Researcher: The target is a DUF4258 domain-containing protein from Aquificae, possibly just one domain of it, and the binder is a 93-residue minibinder.

Target sequence: MSYNSCELSNHFWLKWEERKKFMLKKGITPETIKKFALNPDIVLPDDVYPSRAWHIKRISGRCLKIVVEPSGDKLIVITAYFDRTLKRKGLCG

Starting binder: DEEELEEFFKKEGTKELIEFLEENGDFGRVLSFADLILKILKKQKRSKEAKKLKKVRKKLVDAENNGDDAAGDKYQAKLIKELKKLIKLLRKQ

Predicted complex (target, then binder):
């Protein structure tokens, strides 16, 4: 299923201020997060929230996990962070 | 999302909450759970417990922002341990 657009949720923005230092150091901005959400390297189901999925982008040996929720033909980014568990599982490349 | 986590916290017993943290306690989820518990501690005027939880939370966020995976794993585990302790405290009233 394809999506026409991607939006960043209020929850994403609340968490962004704490997380942005390392993300910006890696060249990751809110705009690149939207682009990565629409073009992930891996898609996994969220194992807790069935309406959500993990859109994962491999970046310099790390996994940027972008938690998304479909809303019609839009994709809503709930949150994004580097997931060390996926790294330990060898998914980050 | 904290709203969905708040409903989960209200519905589930102590053992289920602890199991959730142990099985699903990645960086994002542990931080969200910490923020929920901080909200509860503040409402109950438990400032000593809140201060202690904030301190560990800050160390985890700092480790993530420094890209320090070893410190991140260390403080994530410590934060989970503190959260389990506080869940038991809050449920024993």
């Amino acid at each position: 299923m394809s999506y026409n657009s991607c939006e960043l949720s209020n929850h994403f923005w609340l968490k962004w201020e704490e997380r942005k230092k390392f993300m910006l150091k890696k060249g990751i901005t809110p705009e690149t997060i939207k682009k990565f959400a629409l073009n992930p390297d891996i898609v996994l189901p969220d194992d807790v929230y069935p309406s959500r999925a993990w859109h994962i982008k491999r970046i310099s040996g790390r996994c940027l996990k972008i938690v998304v929720e479909p809303s019609g033909d839009k994709l809503i980014v709930i949150t994004a962070y580097f997931d060390r568990t996926l790294k330990r599982k060898g998914l980050c490349g | 999302d904290e709203e969905e986590l708040e409903e989960f916290f209200k519905k589930e017993g102590t053992k289920e909450l602890i199991e959730f943290l142990e099985e699903n306690g990645d960086f994002g989820r542990v931080l969200s759970f910490a923020d929920l518990i901080l909200k509860i501690l503040k409402k109950q005027k438990r400032s000593k417990e809140a201060k202690k939880l904030k301190k560990v939370r800050k160390k985890l966020v700092d480790a993530e922002n420094n890209g320090d995976d070893a410190a991140g794993d260390k403080y994530q585990a410590k934060l989970i341990k503190e959260l389990k302790k506080l869940i038991k405290l809050l449920r024993k009233q």

What is the site like?

Modeller: It combines helices rich in lysine and arginine, strands bearing Tyr81 and Phe82, and a loop from Asp46 to Tyr49. All structures and binding outcomes here are computed, not measured. Mutations are always in the binder, and the partners I name for them are the target's. Each round is compared with the reference, the best design so far.

Researcher: Does Asp35Ala + Asn65Phe + Asp69Gly hurt or help binding?

Modeller: It hurts badly in the prediction, which yields no reliable placement. Asp35 had a salt bridge to Lys15, Asp69 to Arg62 and Lys87, and Asn65 hydrogen-bonded to the target backbone. None of the new side chains can do those jobs.

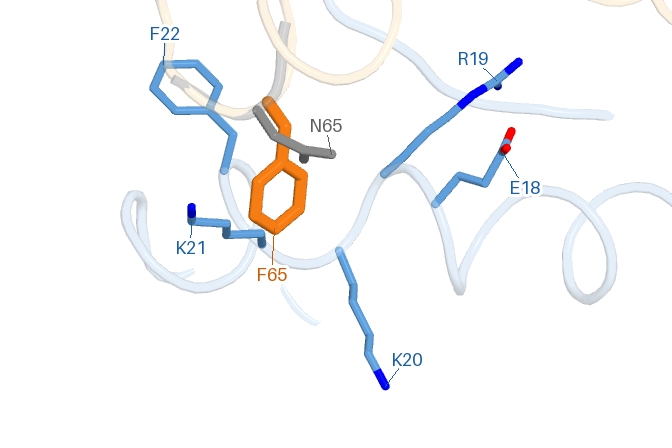
Asn65Phe overlaid on the reference pose near target Glu18 to Phe22, with the old side chain gray, the new one orange and target residues blue. Dashes in these pictures mark polar contacts in a single prediction; the discussion ignores those that don't recur across predictions.

Researcher: Judge Glu4Ser + Val61Ser + Glu64Trp: does binding drop?

Modeller: Yes, predicted binding drops steeply, and the pose is uncertain. The salt bridges from Glu4 to Arg52 and Glu64 to Arg84 are given up, along with the valine that rested against Glu18. I can't single out a cause.

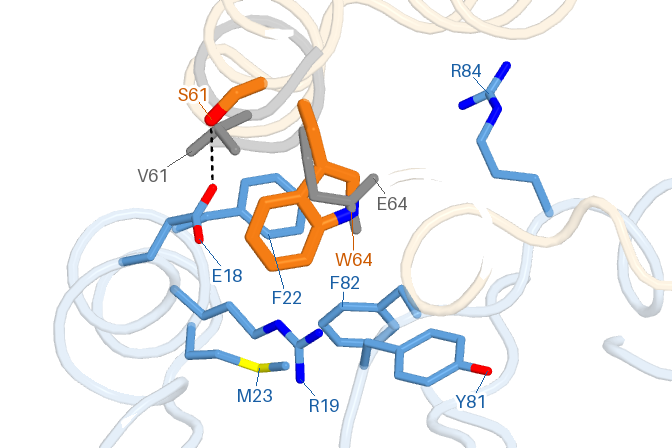
Glu64Trp and Val61Ser with target Glu18, Arg19, Phe22, Tyr81, Phe82 and Arg84.

Researcher: Is Phe20Tyr + Arg29Lys + Ser32Leu predicted to bind more strongly?

Modeller: No, it appears far weaker, with no trustworthy pose. Phe20 and Arg29 both lay against Val48, and Arg29 paired with Asp46 and Asp47. Lysine may span those acids less well than arginine's broad tip. Leucine also brings a greasy group near Lys15, which Ser32 only grazed.

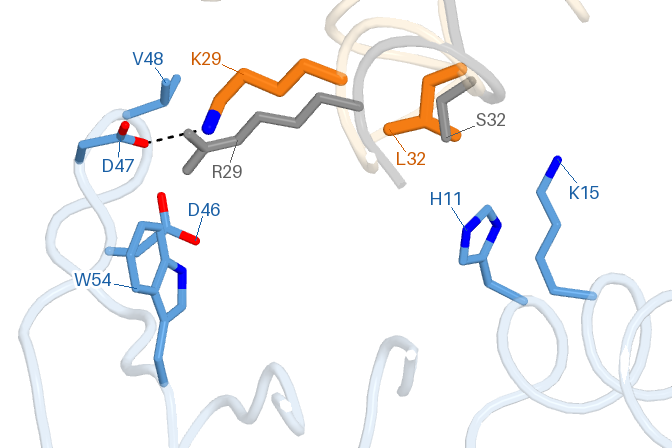
Arg29Lys and Ser32Leu with target His11, Lys15, Asp46, Asp47 and Val48.

Researcher: Does Asn24His + Glu64Tyr hurt or help?

Modeller: It helps greatly in the prediction and becomes the reference. His24 keeps the asparagine's contact with Val48 and adds a hydrogen bond to Asp47. Position 64 trades its Arg84 salt bridge for a seat among Arg19, Phe22, Tyr81 and Phe82, plus a hydrogen bond to the Phe82 backbone. Tyrosine plausibly suits this aromatic patch by offering both a ring and a hydroxyl, though the two mutations share the credit.

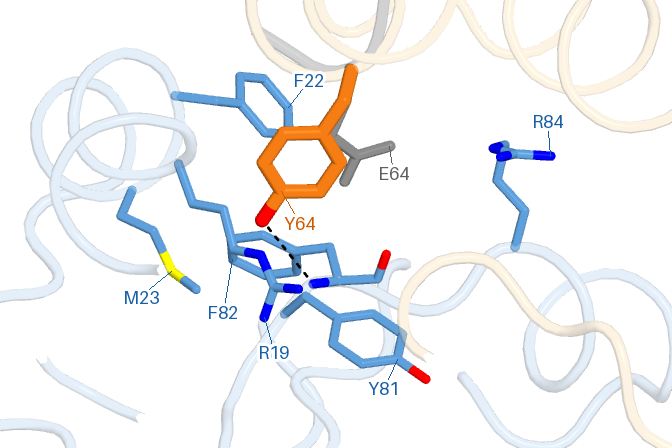
Glu64Tyr with target Arg19, Phe22, Tyr81, Phe82 and Arg84.

Researcher: With Asp35Trp + Asp69Trp, does binding drop?

Modeller: Yes, it is predicted to fall sharply, and no dependable complex emerges. Bulky neutral rings replace the acids that paired with Lys15, Arg62 and Lys87. Lost charge or crowding could be responsible.

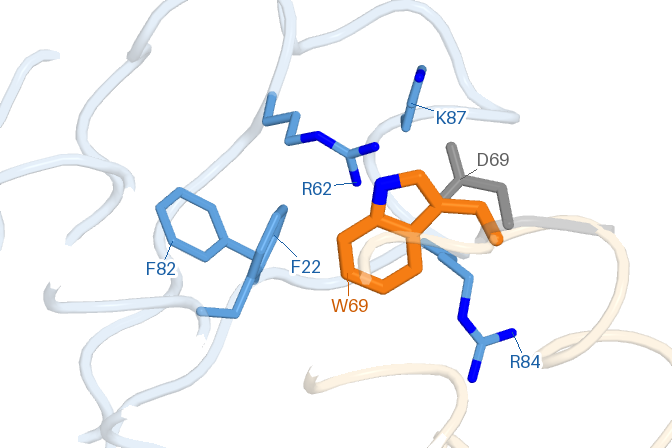
Asp69Trp overlaid on the reference pose near target Arg62, Arg84 and Lys87.

Researcher: Is Glu4Arg + Phe27Tyr + Ser32Asp expected to bind more strongly?

Modeller: Yes, it appears stronger, and all three carry forward. Asp32 turns a glancing contact into a hydrogen bond with His11 and a salt bridge with Lys15, a natural match for this basic helix. Arg4 stays against Tyr49 and pairs with the target's Glu69, but puts positive charge beside Arg52, the glutamate's former partner. Tyr27 keeps Tyr81 and loses Arg19.

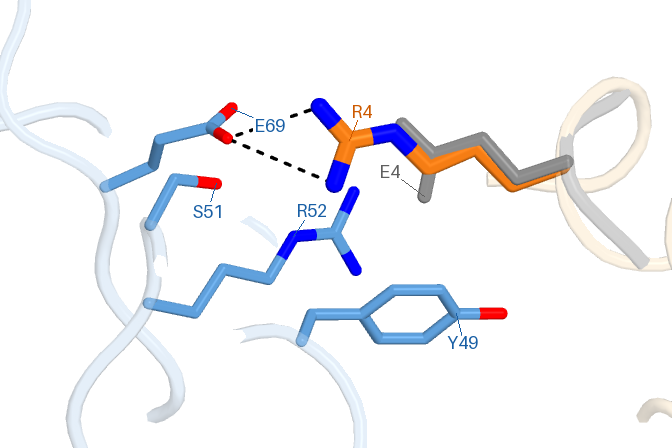
Glu4Arg with target Tyr49, Arg52 and Glu69.

Researcher: Does Leu60Met + Gly72Gln + Asp73Tyr hurt or help?

Modeller: It hurts predicted binding. Tyr73 leans on Arg84 but cannot replace the aspartate's salt bridges to Arg84 and Arg88. Gln72 only brushes Arg84, Met60 finds no lasting partner, and the binder's Gln76 loses its hydrogen bond to Arg84. These arginines seem to favor an acid.

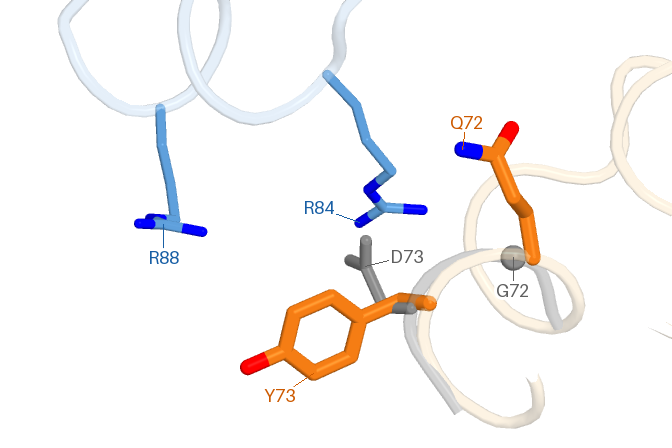
Asp73Tyr and Gly72Gln with target Arg84 and Arg88.

Researcher: Judge Asp32Gln + Tyr64Ala + Asp69Trp: does binding drop?

Modeller: Yes, heavily in the prediction, leaving the placement unresolved. The variant removes the ring from the aromatic patch and the acids facing Lys15, Arg62 and Lys87. Any of these losses could matter.

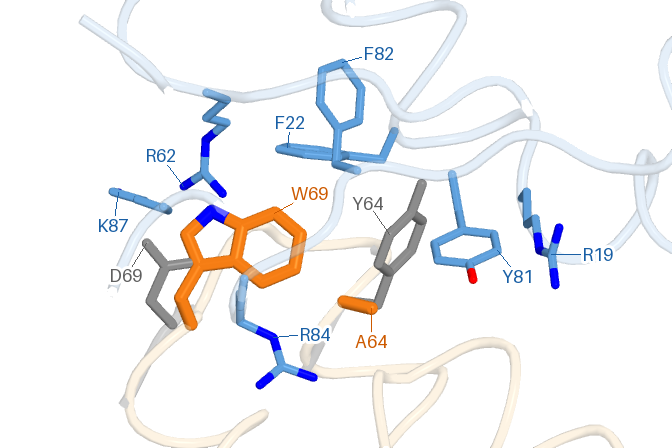
Tyr64Ala and Asp69Trp overlaid on the reference pose near target Phe22, Arg62, Tyr81, Phe82 and Lys87.

Researcher: Is Asp1Met + Arg4Ala + Leu31Asp predicted to bind more strongly?

Modeller: Yes, it appears stronger and becomes the reference. Where leucine merely skimmed Glu18, Asp31 forms salt bridges with Lys15 and Arg19, which may outweigh the like charge of Glu18. Ala4 keeps Tyr49, shedding both the Glu69 pairing and the likely repulsion from Arg52. Position 1 stays marginal, and the binder's Tyr27 regains Arg19.

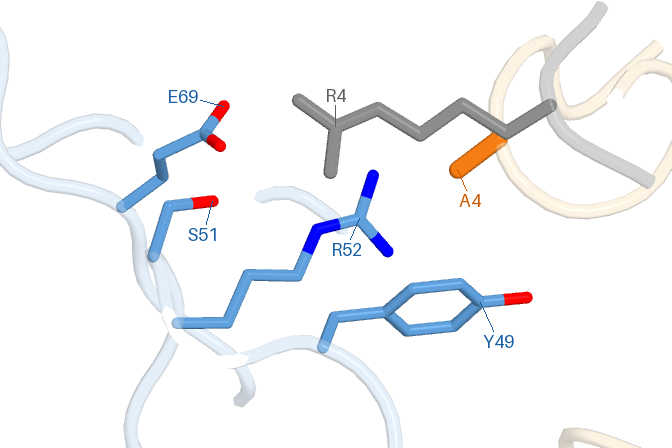
Arg4Ala with target Tyr49, Arg52 and Glu69.

Researcher: Does Arg29Glu + Gly67Asn + Asp69Glu hurt or help?

Modeller: It hurts badly, by prediction. With its charge reversed, position 29 abandons Asp46, Asp47 and Val48 for Lys65 and Tyr81. Glu69 keeps Lys87 but loses its salt bridge to Arg62. Asn67 still hydrogen-bonds to Arg62 and adds Phe22, apparently too little to compensate.

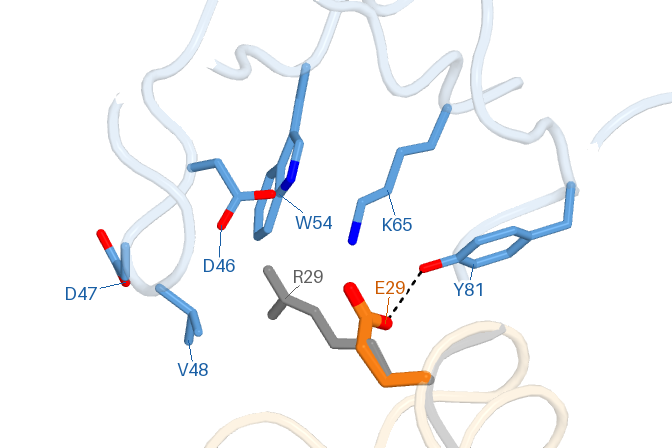
Arg29Glu with target Asp46, Asp47, Val48, Lys65 and Tyr81.

Researcher: With Arg29Gln + Asn65Asp, does binding drop?

Modeller: Yes, the predicted drop is large, and the binder shifts. Gln29 offers just a hydrogen bond to Asp47 in place of the salt bridges. Asp65 touches Phe22 but loses Lys21 and the hydrogen bonds to the backbone of Glu18 and Phe22, probably because it lacks asparagine's donor group.

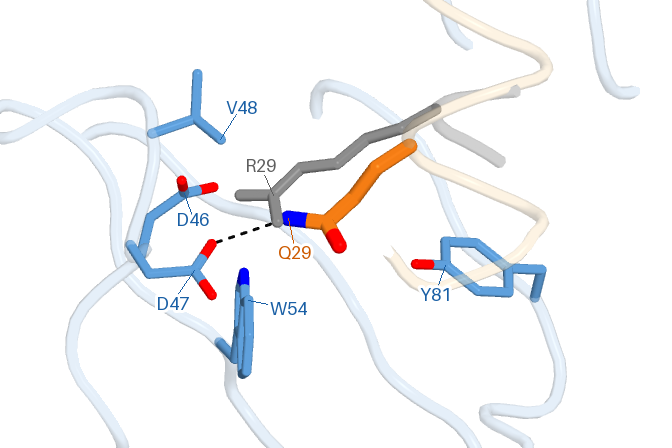
Arg29Gln with target Asp46, Asp47 and Val48.

Researcher: Is Asn65Asp + Gly67Met expected to bind more strongly?

Modeller: No, it appears comparable, so the reference stays. Asp65 again loses those hydrogen bonds, while Met67 keeps the glycine's backbone bond to Arg62 and spreads over Phe22, Lys26 and Phe82. Either that burial offsets the loss, or Asn65Asp costs little and the previous drop owed more to position 29.

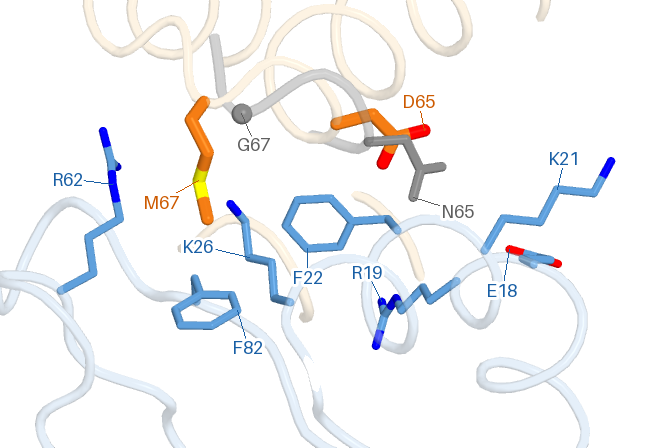
Gly67Met and Asn65Asp with target Glu18, Phe22, Lys26, Arg62 and Phe82.

Researcher: Does Leu5Tyr + Phe20His + Tyr64Thr hurt or help?

Modeller: It is predicted to hurt a great deal. Positions 5 and 20 keep much the same contacts with Tyr49 and Val48. Thr64 hydrogen-bonds to Arg84 but leaves the aromatic patch unfilled, making it the likeliest cause.

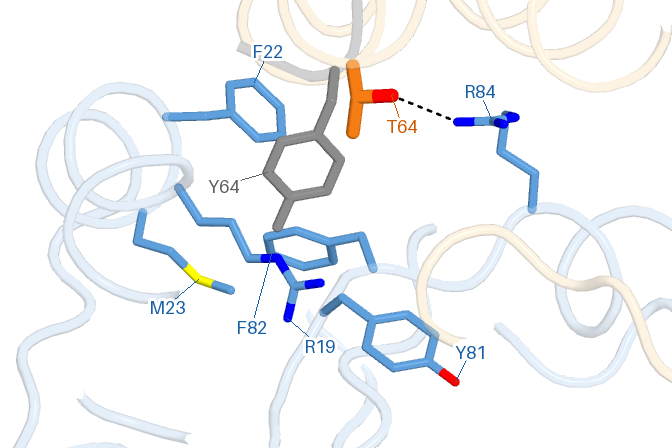
Tyr64Thr with target Arg19, Phe22, Tyr81, Phe82 and Arg84.

Researcher: Judge Leu5His + Arg29Gln + Arg57Tyr: does binding drop?

Modeller: Yes, modelled binding drops. His5 gains a hydrogen bond to Tyr49, and Tyr57 exchanges the Glu18 salt bridge for hydrogen bonds to Lys15 and Glu18. Gln29, however, loses Asp46 and Asp47, which may outweigh the new bonds.

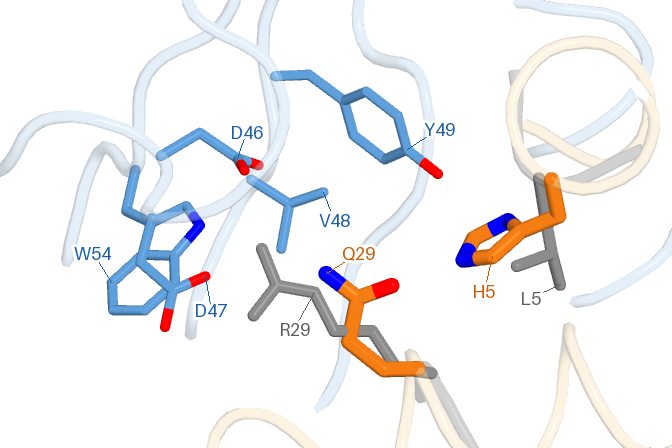
Arg29Gln and Leu5His with target Asp46, Asp47, Val48 and Tyr49.

Researcher: Is Asp26Ser + Arg29Gln + Asp32Ala predicted to bind more strongly?

Modeller: No, it appears weaker. Ser26 hydrogen-bonds to Lys65 and Tyr81 but gives up the Lys65 salt bridge. Gln29 retains only a hydrogen bond to Asp47, and Ala32 lets go of His11 and Lys15. Neutral substitutes seem a poor trade for charge pairs here.

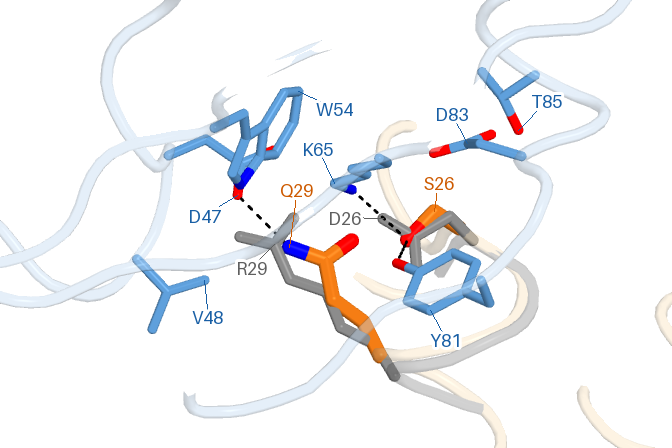
Asp26Ser and Arg29Gln with target Asp47, Val48, Lys65 and Tyr81.

Researcher: Does Leu5Asn + His24Tyr + Asp32Trp hurt or help?

Modeller: It hurts in the prediction. Tyr24 still covers Asp47 and Val48 but lacks the histidine's hydrogen bond. Trp32 loses the bonds to His11 and Lys15, and Asn5 has no stable partner. The larger rings apparently cannot make up for these polar contacts.

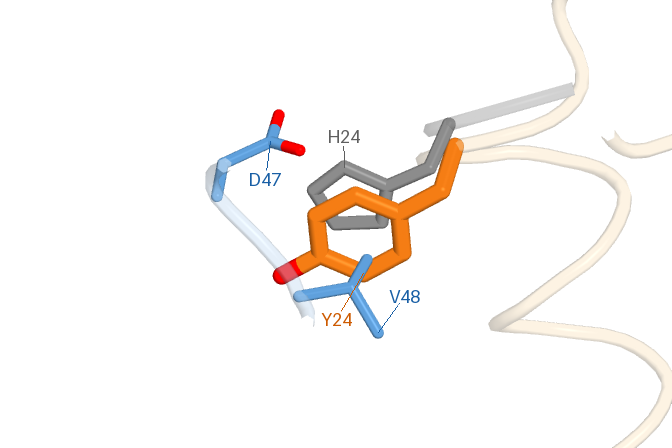
His24Tyr with target Asp47 and Val48.

Researcher: With Glu2Gln + Val61Ile + Asn65Val, does binding drop?

Modeller: Yes, it is expected to drop. Gln2 loses the salt bridge that Glu2 makes with Arg52 in the reference. Ile61, though larger than valine, hardly reaches Glu18. Val65 keeps Lys21, but its side chain cannot hydrogen-bond to the target backbone. The cost may be shared.

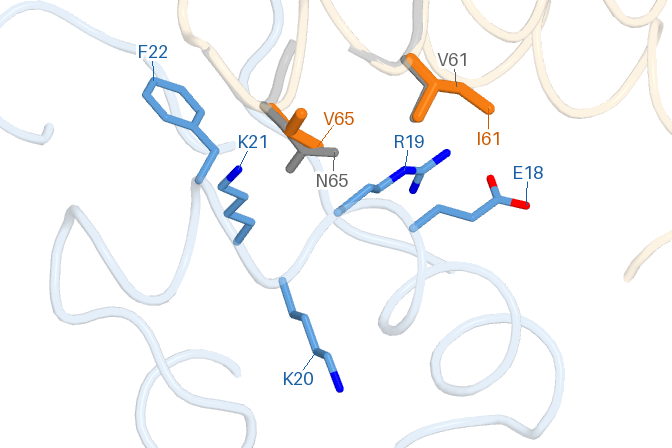
Asn65Val and Val61Ile with target Glu18 to Phe22.

Researcher: Is Glu2Asn + Asp31His + Tyr64Asp predicted to bind more strongly?

Modeller: No, it appears far weaker. Asn2 loses the Arg52 salt bridge, His31 loses those to Lys15 and Arg19, and Asp64 only grazes Phe22 and Arg84. A short acid seems ill suited to the aromatic patch.

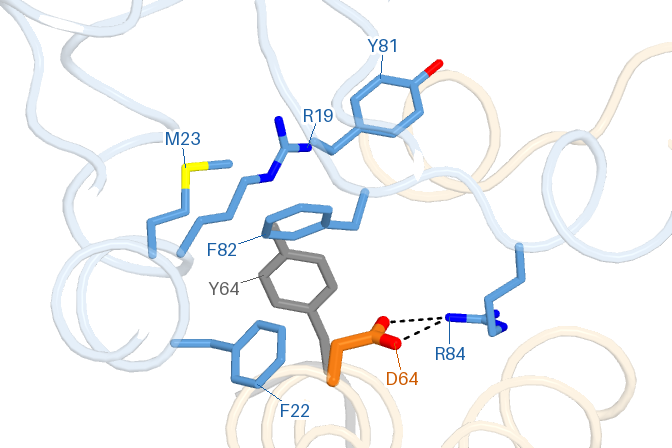
Tyr64Asp with target Arg19, Phe22, Tyr81, Phe82 and Arg84.

Researcher: Does Ala4Ile + Arg57Asp hurt or help?

Modeller: Neither: predicted binding holds steady, and the reference stays. Ile4 keeps Tyr49 and adds contact with Arg52. Asp57 loses the salt bridge to Glu18 and now shares its charge, but no longer sets a positive group beside Lys15. These effects may cancel, or both positions may be tolerant.

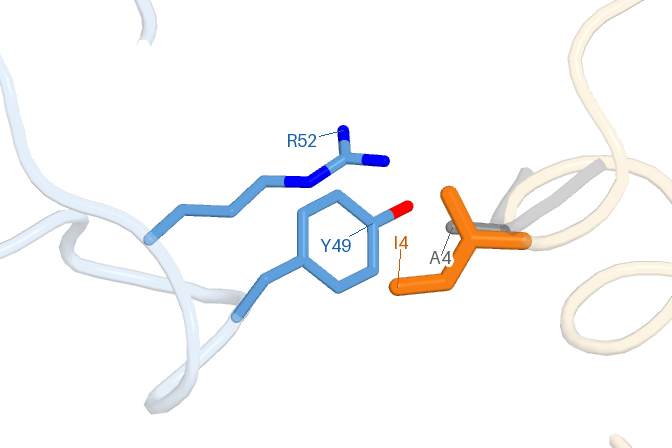
Ala4Ile with target Tyr49 and Arg52.

Researcher: Which design is best overall?

Modeller: The one from round nine, predicted to bind far better than the start, with a confidently modelled interface. It carries Asp1Met + Glu4Ala + Asn24His + Phe27Tyr + Leu31Asp + Ser32Asp + Glu64Tyr.

Final binder: MEEALEEFFKKEGTKELIEFLEEHGDYGRVDDFADLILKILKKQKRSKEAKKLKKVRKKLVDAYNNGDDAAGDKYQAKLIKELKKLIKLLRKQ

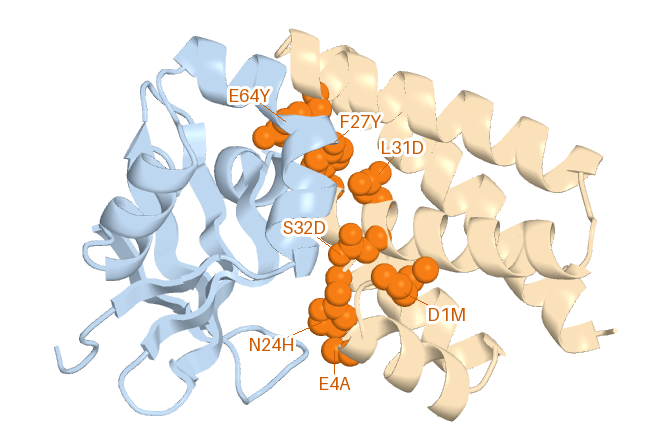
The final complex, with the target pale blue, the binder pale orange and side chains that differ from the start as orange spheres.

Researcher: What does this target want from a binder?

Modeller: Mutations came in groups, so each preference is an inference. The predictions favor tyrosine at binder position 64, against the target's Arg19, Phe22, Tyr81 and Phe82. At the target's acidic loop they favor Arg29, paired with Asp46 and Asp47, and His24, hydrogen-bonded to Asp47.

Elsewhere they mostly favor acids facing the target's basic residues: Asp31, Asp32 and Asp35 around Lys15, Asp26 at Lys65, Glu2 at Arg52, Asp69 at Arg62 and Lys87, and Asp73 at Arg84 and Arg88. The binder's Asn65 usefully bonds to the target backbone, while its positions 4 and 57 look more forgiving.

They argue against small residues at binder position 64, against neutralizing or reversing Arg29, and against trading paired acids for bulky rings. Even lysine at 29 and glutamate at 69 appear only in variants predicted to be far weaker, so side-chain shape may matter alongside charge.